The starting design is a 63-residue minibinder that lays its first helix across a bacterial rhodanese-like domain-containing protein. All structures here are generated by a model, and every effect on binding is predicted from them, not measured.

Target: MAETISRQELQEAISAGDVIVVETLRAEHFQQGHLPGAIHIQYEAIADRAGELLPDKDAQIVTYCSNTACRNCEIAANQLAAMGYTNVRKYAEGKQDWEEAGLPLEVPAAVKEATR

Starting binder: SKAEMYKMLRRMQYYLDSYDDQIVALIKEAKKSGSKKLRRYQRIYRIIQILKAIVRFLLRLLQ

Here is the predicted structure of the unmutated complex.
């Protein structure tokens, strides 16, 4: 099972610029709001995209998704570990926990104009 | 209260996002393998989309 990181520790790592945060949901969920500075790699795409997007296998990487019901971040973290990434954890409580704590999510301005 | 209702609807929205991602993956796999479960998964997907639309509508009413 992938090792976890707490919300508080993740906040500190983001502030320090010492972590790559990966949202593992589909693009439309990422576009609705993501953690500060997060990149998007769907869990199914980890095998194909990680070499390009995560070239440093020793970098601190944190995967996350919606909430504790979501297994995407666990699957992604396990796949990265199997590929030789040495410093991967999951933020299991996900976007729900982040929002409930009053922390901001980033939303691309173009998506806000959608009337859906 | 209105604030509590908003919070509950946002939680529902996050759960629906999780299930939406899972069911899309199941549909993709069922198509590849020719699984007879494909129709069941597609029905679940449609139900999830309806629930997502209802939650979005209710959230707009609370603004």
């Amino acid at each position: 099972m992938a090792e976890t990181i707490s919300r508080q520790e993740l906040q500190e790592a983001i502030s320090a610029g010492d972590v790559i945060v990966v949202e593992t949901l589909r693009a439309e969920h990422f576009q609705q709001g993501h953690l500060p500075g997060a990149i998007h790699i769907q869990y199914e795409a980890i095998a194909d995209r990680a070499g390009e997007l995560l070239p440093d296998k020793d970098a601190q990487i944190v995967t996350y998704c919606s909430n504790t019901a979501c297994r995407n971040c666990e699957i992604a973290a396990n796949q990265l570990a199997a590929m030789g990434y040495t410093n991967v954890r999951k933020y299991a409580e996900g976007k729900q926990d982040w929002e409930e704590a009053g922390l901001p999510l980033e939303v691309p301005a173009a998506v806000k104009e959608a009337t859906r | 209260s209105k604030a509590e209702m908003y919070k509950m609807l946002r939680r529902m929205q996050y759960y629906l996002d999780s299930y939406d991602d899972q069911i899309v993956a199941l549909i993709k796999e069922a198509k590849k393998s020719g699984s007879k479960k494909l129709r069941r998964y597609q029905r679940i997907y449609r139900i999830i989309q309806i629930l997502k639309a209802i939650v979005r509508f209710l959230l707009r009413l609370l603004q």

Near the beginning of that helix, binder R10 and R11 form salt bridges with target E99 and E100. Binder Y14 rests against target S66, K95, Q96 and E99, while binder Y15 and S18 meet the target loop around N67 and A69. Farther along, binder D20, D21 and V24 gather around target R26. Each trial edits the binder, starting from the best design so far, called the baseline.

Trial 1, R10K+Q22D+K28L, is predicted to weaken binding. In the baseline, R10 pairs with target E99, Q22 hydrogen-bonds to the backbone of target A69, and K28 grazes target E44. The variant cannot be placed reliably on the target, so its contacts are unknown and no single edit can be blamed.

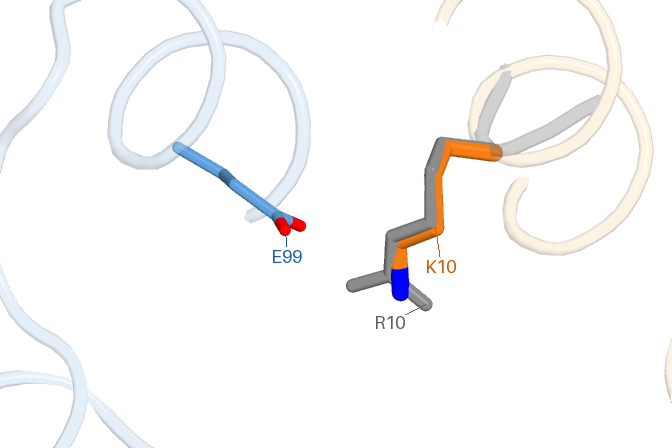
R10K beside target E99, with the old side chain in gray, the new one in orange and the target in blue. Dashes in these pictures mark polar contacts in a single prediction; the text follows the consensus of the predictions, so the two can differ.

Trial 2, V24Q+K28Y, leaves predicted binding about the same. Q24 keeps the valine's contact with target R26 and adds a hydrogen bond to it, while Y28 gives up the lysine's faint contact with target E44. The effects may be small or may cancel, and neither edit is kept.

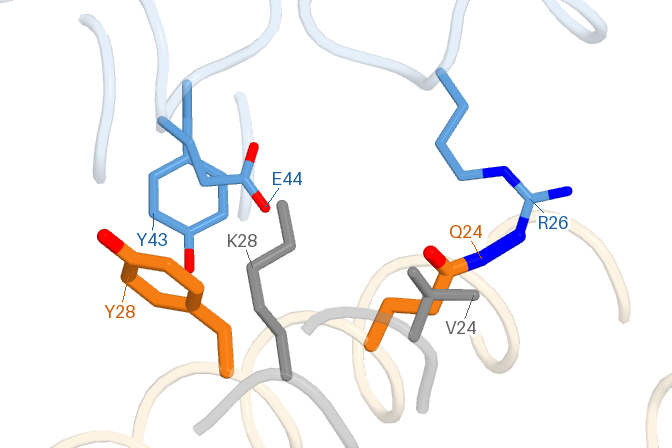
V24Q+K28Y with target R26, Y43 and E44.

In trial 3, D21L+Q22W is predicted to weaken binding. Binder D21 sits against target L25, forms a salt bridge with target R26, and hydrogen-bonds to the R26 backbone and to target H29 and N72. Leucine can make none of these polar bonds, a plausible cause. However, bulky tryptophan replaces Q22 at the same time, and the variant has no dependable pose to inspect.

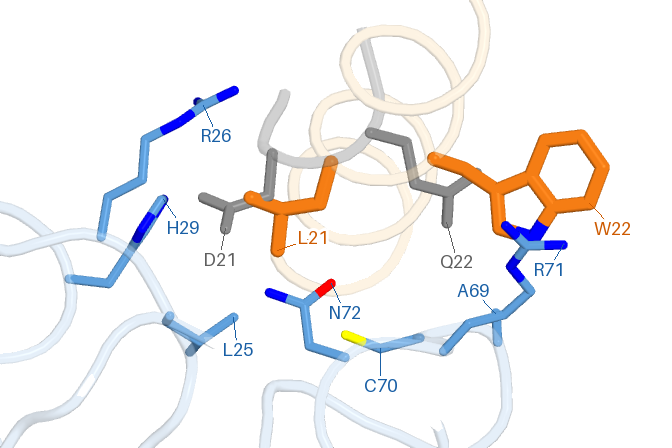
D21L+Q22W among target L25, R26, H29, A69 and N72.

Trial 4 makes the single edit D17M, which is predicted to strengthen binding. The aspartate, midway along the binding helix, leans on target H29 without a salt bridge or hydrogen bond. Methionine keeps that contact and also reaches target S66, suggesting that a longer, nonpolar side chain fills this space better than a short, charged one. D17M enters the baseline.

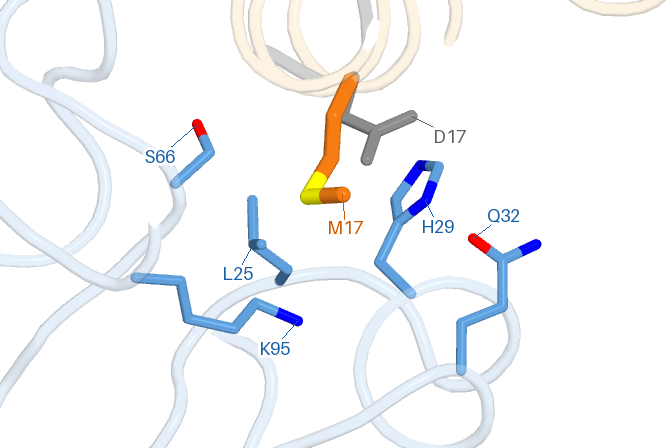
D17M with target L25, H29, Q32, S66 and K95.

Trial 5, Y14V+D20S, is predicted to weaken binding greatly. Valine lacks both the ring that lies against target S66, K95 and Q96 and the hydroxyl available to target E99. Serine removes the charge that pairs binder D20 with target R26. Either loss could matter, and the variant's placement is too uncertain to say more.

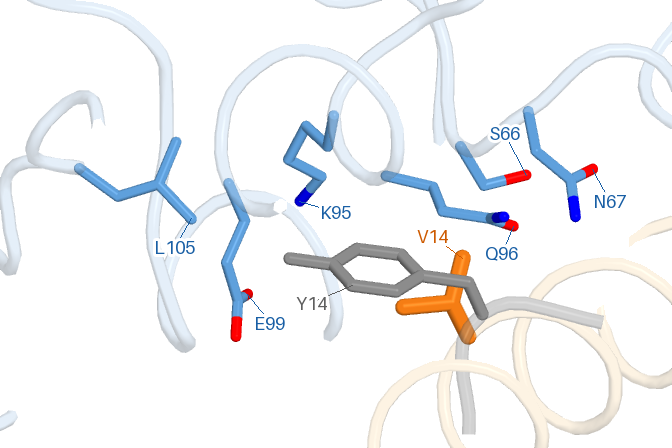
Y14V, laid onto the earlier design's pose, with target S66, K95, Q96 and E99.

For trial 6, Y19E, the prediction is weaker binding, and the tyrosine stays. Neither side chain at this first-helix position holds a steady contact with the target. Elsewhere, binder K52 is no longer close to the like charge of target R26, which should hardly hurt. The contacts do not explain this result.

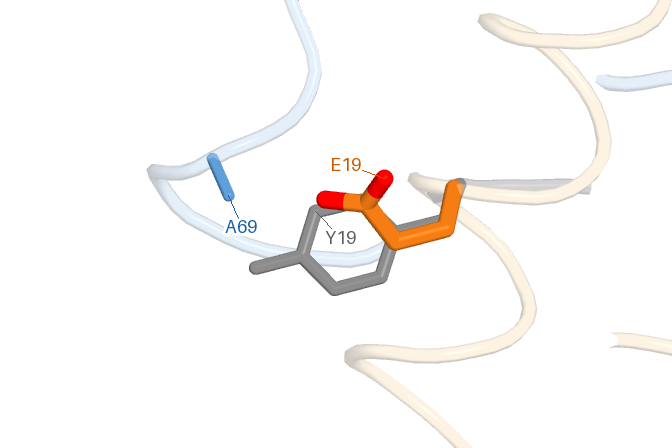
Y19E with target A69.

Trial 7, A25S+K52N, is predicted to strengthen binding. Where A25 only brushes target Y43 and E44, the serine hydrogen-bonds to both. On the binder's second helix, N52 makes no lasting contact, shedding both the lysine's closeness to target R26 and its salt bridge with target E28. The added hydroxyl is a reasonable explanation, though the edits are not tested apart. Both carry forward.

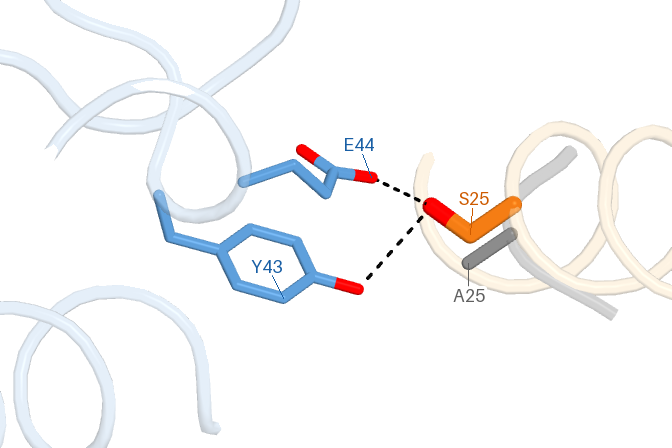
A25S beside target Y43 and E44.

Trial 8 combines Y14D+M17N+S25A and is predicted to weaken binding sharply. It removes the binder's aromatic ring at 14, the methionine now lying against target L25, H29 and S66, and the hydroxyl bonded to target Y43 and E44. No trustworthy pose emerges, and the cost cannot be divided among the edits.

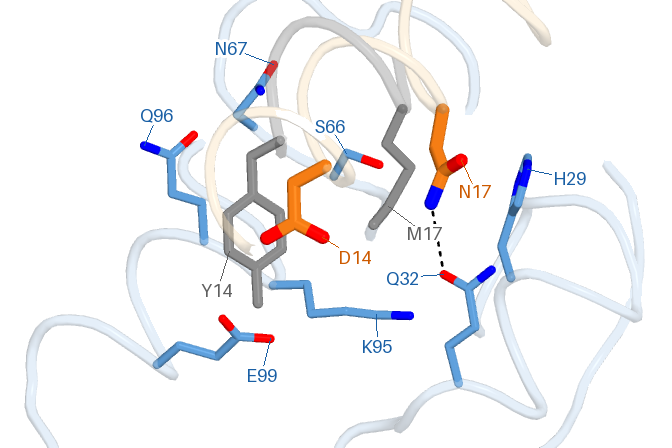
Y14D+M17N with target H29, S66, K95, Q96 and E99.

With D21E+Q49M in trial 9, predicted binding is essentially unchanged. E21 preserves the aspartate's bonds to target R26 and N72 and adds contact with target H29, while binder S25 loses its hydrogen bond to target E44. Position 49, on the second helix, has no steady contact either way. The site around binder position 21 appears to accept either acid, and the baseline stands.

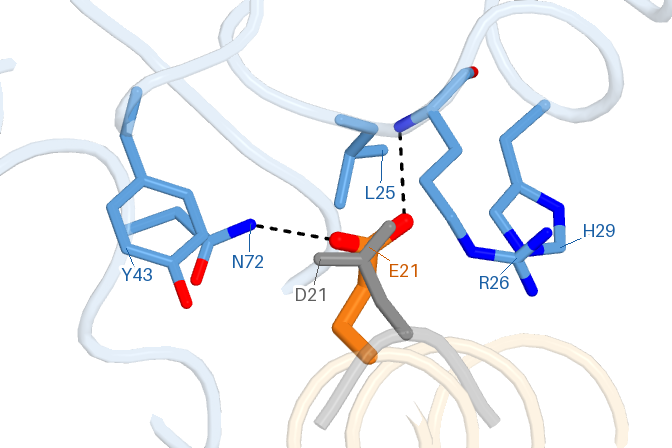
D21E among target L25, R26, H29, Y43 and N72.

Trial 10, D21K+V24A+S25N, is predicted to weaken binding by a wide margin. Lysine puts a positive charge where the aspartate pairs with target R26, so repulsion is a likely contributor. Alanine also trims a side chain resting on that arginine, and asparagine enlarges the one facing target Y43 and E44. Without a reliable pose, these remain inferences from the baseline.

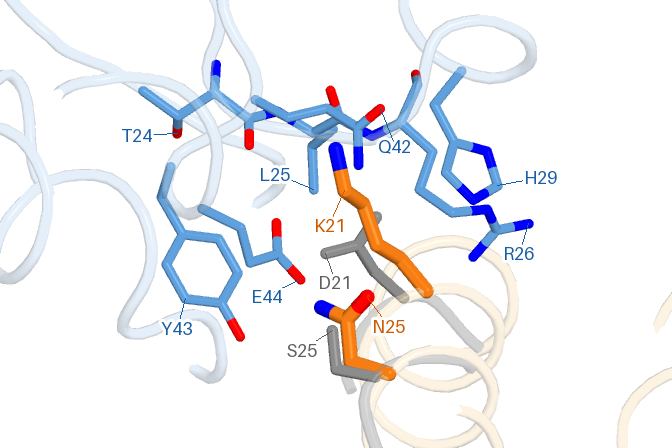
D21K+S25N, laid onto the earlier design's pose, with target R26, H29, Y43 and E44.

In trial 11, R10K+D21E+N52K is predicted to strengthen binding. K10 maintains the salt bridge with target E99. E21 keeps the bonds to target R26 and N72, and now both touches and hydrogen-bonds to target H29. The restored K52 pairs with target E28 and also bonds to H29. Meanwhile, binder D20 and S25 lose their hydrogen bonds to target H29 and E44, respectively. Since D21E makes little difference alongside Q49M, the gain may depend on the other edits or on the combination. All three join the baseline.

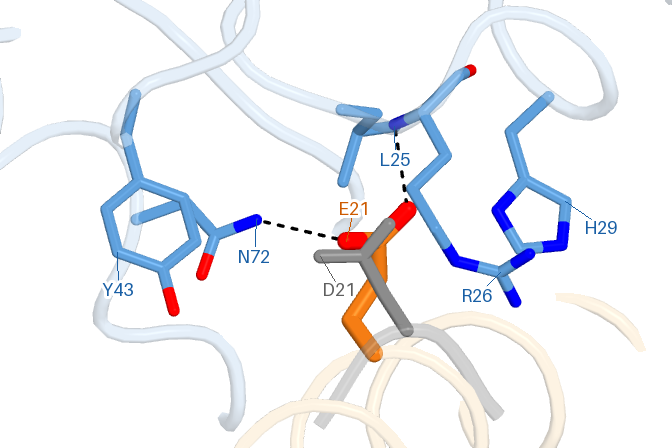
D21E with target L25, R26, H29, Y43 and N72.

Trial 12, R11Y+M17N+K28D, is predicted to weaken binding. Y11 only skims target Q96 and E100, giving up the salt bridge to the latter. N17 hydrogen-bonds to target H29 and Q32 but loses the methionine's reach to target L25 and S66. D28 puts a like charge beside target E44, the lysine's former partner, and pairs with target R26, which loses its bridge to binder D20. The new polar bonds apparently do not repay the combined losses.

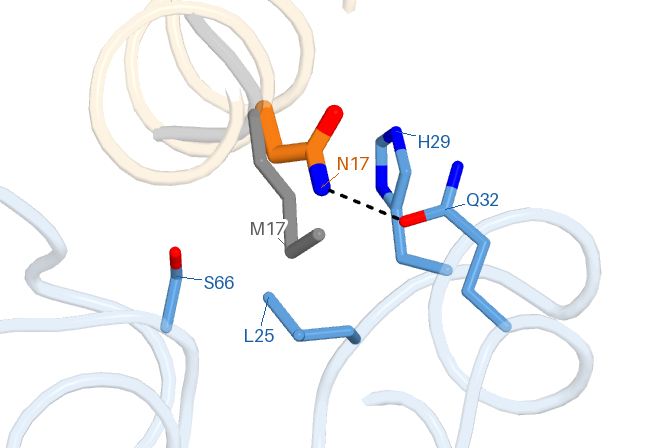
M17N with target L25, H29, Q32 and S66.

Trial 13 tests Y14Q alone, and predicted binding is far weaker. Glutamine still hydrogen-bonds to target E99 and touches target K95 and Q96, but it loses the tyrosine's close fit against target S66 and E99. A hydrogen bond alone seems insufficient here without the broad surface of the ring.

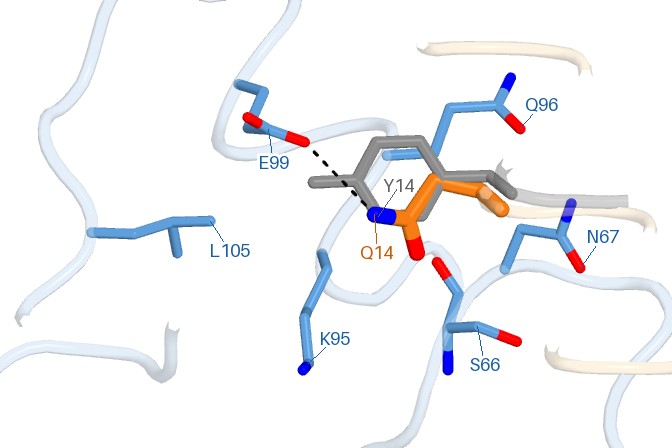
Y14Q with target S66, K95, Q96 and E99.

Trial 14, R11L+Y14G+E21S, is predicted to weaken binding severely. The edits take away the charges that pair with target E100 and R26, along with the entire side chain at binder position 14. Glycine may also loosen the helix. The variant finds no convincing position on the target, and the share of each edit is unknown.

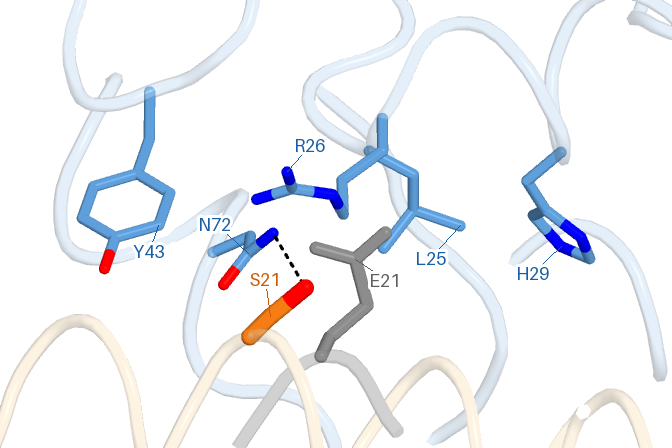
E21S among target L25, R26, H29, Y43 and N72.

For K10R+Y14F+V24P in trial 15, the prediction is much weaker binding. R10 still pairs with target E99. F14 keeps a ring against target K95, Q96 and E99 but loses the E99 hydrogen bond and the contact with target S66. P24 scarcely reaches target R26. Elsewhere, binder D20 and Q22 gain hydrogen bonds, while binder S25, K28 and K52 lose bonds to target Y43, E44 and H29, respectively. These shifts would fit proline distorting the helix, so the missing tyrosine hydroxyl cannot be singled out.

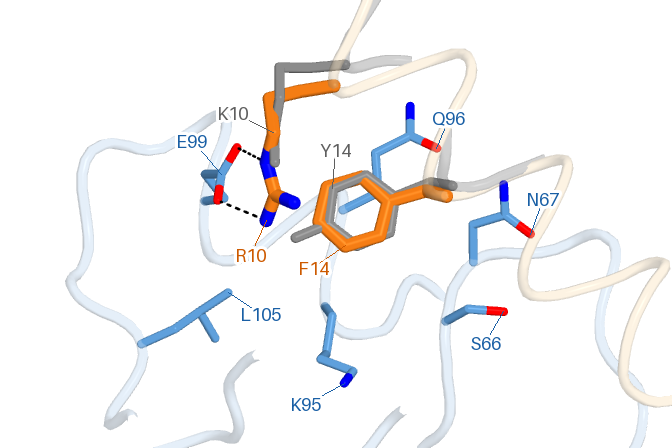
Y14F+K10R with target S66, K95, Q96 and E99.

Trial 16, S18R, is predicted to weaken binding greatly. The serine tucks against target A69 and C70 and hydrogen-bonds to target S66 and N67. Arginine retains only the A69 contact. Binder M17 also loses touch with target L25, and binder E21 loses its salt bridge with target R26, suggesting that the large side chain does not fit this loop and displaces its neighbours.

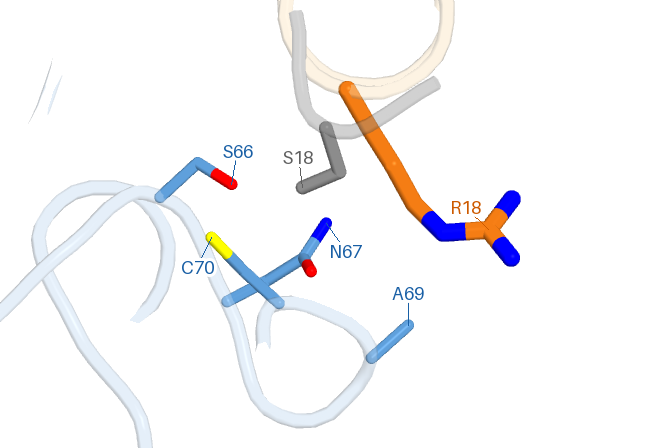
S18R beside target S66, N67, A69 and C70.

The best design overall is the baseline from trial 11. It differs from the start by R10K+D17M+D21E+A25S, has a confidently modelled interface, and is predicted to bind far more strongly.

Final binder: SKAEMYKMLKRMQYYLMSYDEQIVSLIKEAKKSGSKKLRRYQRIYRIIQILKAIVRFLLRLLQ

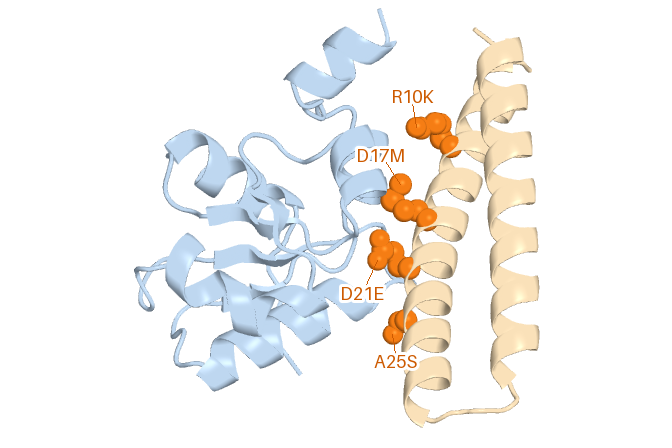
The whole final complex, with the target in pale blue, the binder in pale orange and the side chains that differ from the start as orange spheres.

Against this target, the predictions favor a helix whose interface centres on binder positions 14, 17, 18 and 21. Position 14 does best as tyrosine, with its ring against target S66, K95 and Q96 and a hydrogen bond to target E99. Position 17 favors a long, nonpolar methionine spanning target L25, H29 and S66, and position 18 a small serine that bonds to the target loop at S66 and N67. Single edits support these preferences. Position 21 appears to need an acid facing target R26 and N72, though that evidence comes from combined edits.

Around this core, with less certain individual value, the favored design has positive side chains at 10, 11, 28 and 52 opposite target E99, E100, E44 and E28, respectively. It also sets D20 and V24 against target R26, and a serine at 25 beside target Y43. The predictions argue against losing the ring at 14, putting a bulky side chain like arginine at 18, or placing glutamate at 19. More tentatively, they disfavor removing or reversing the charge at 21 and introducing proline or glycine into the binding helix.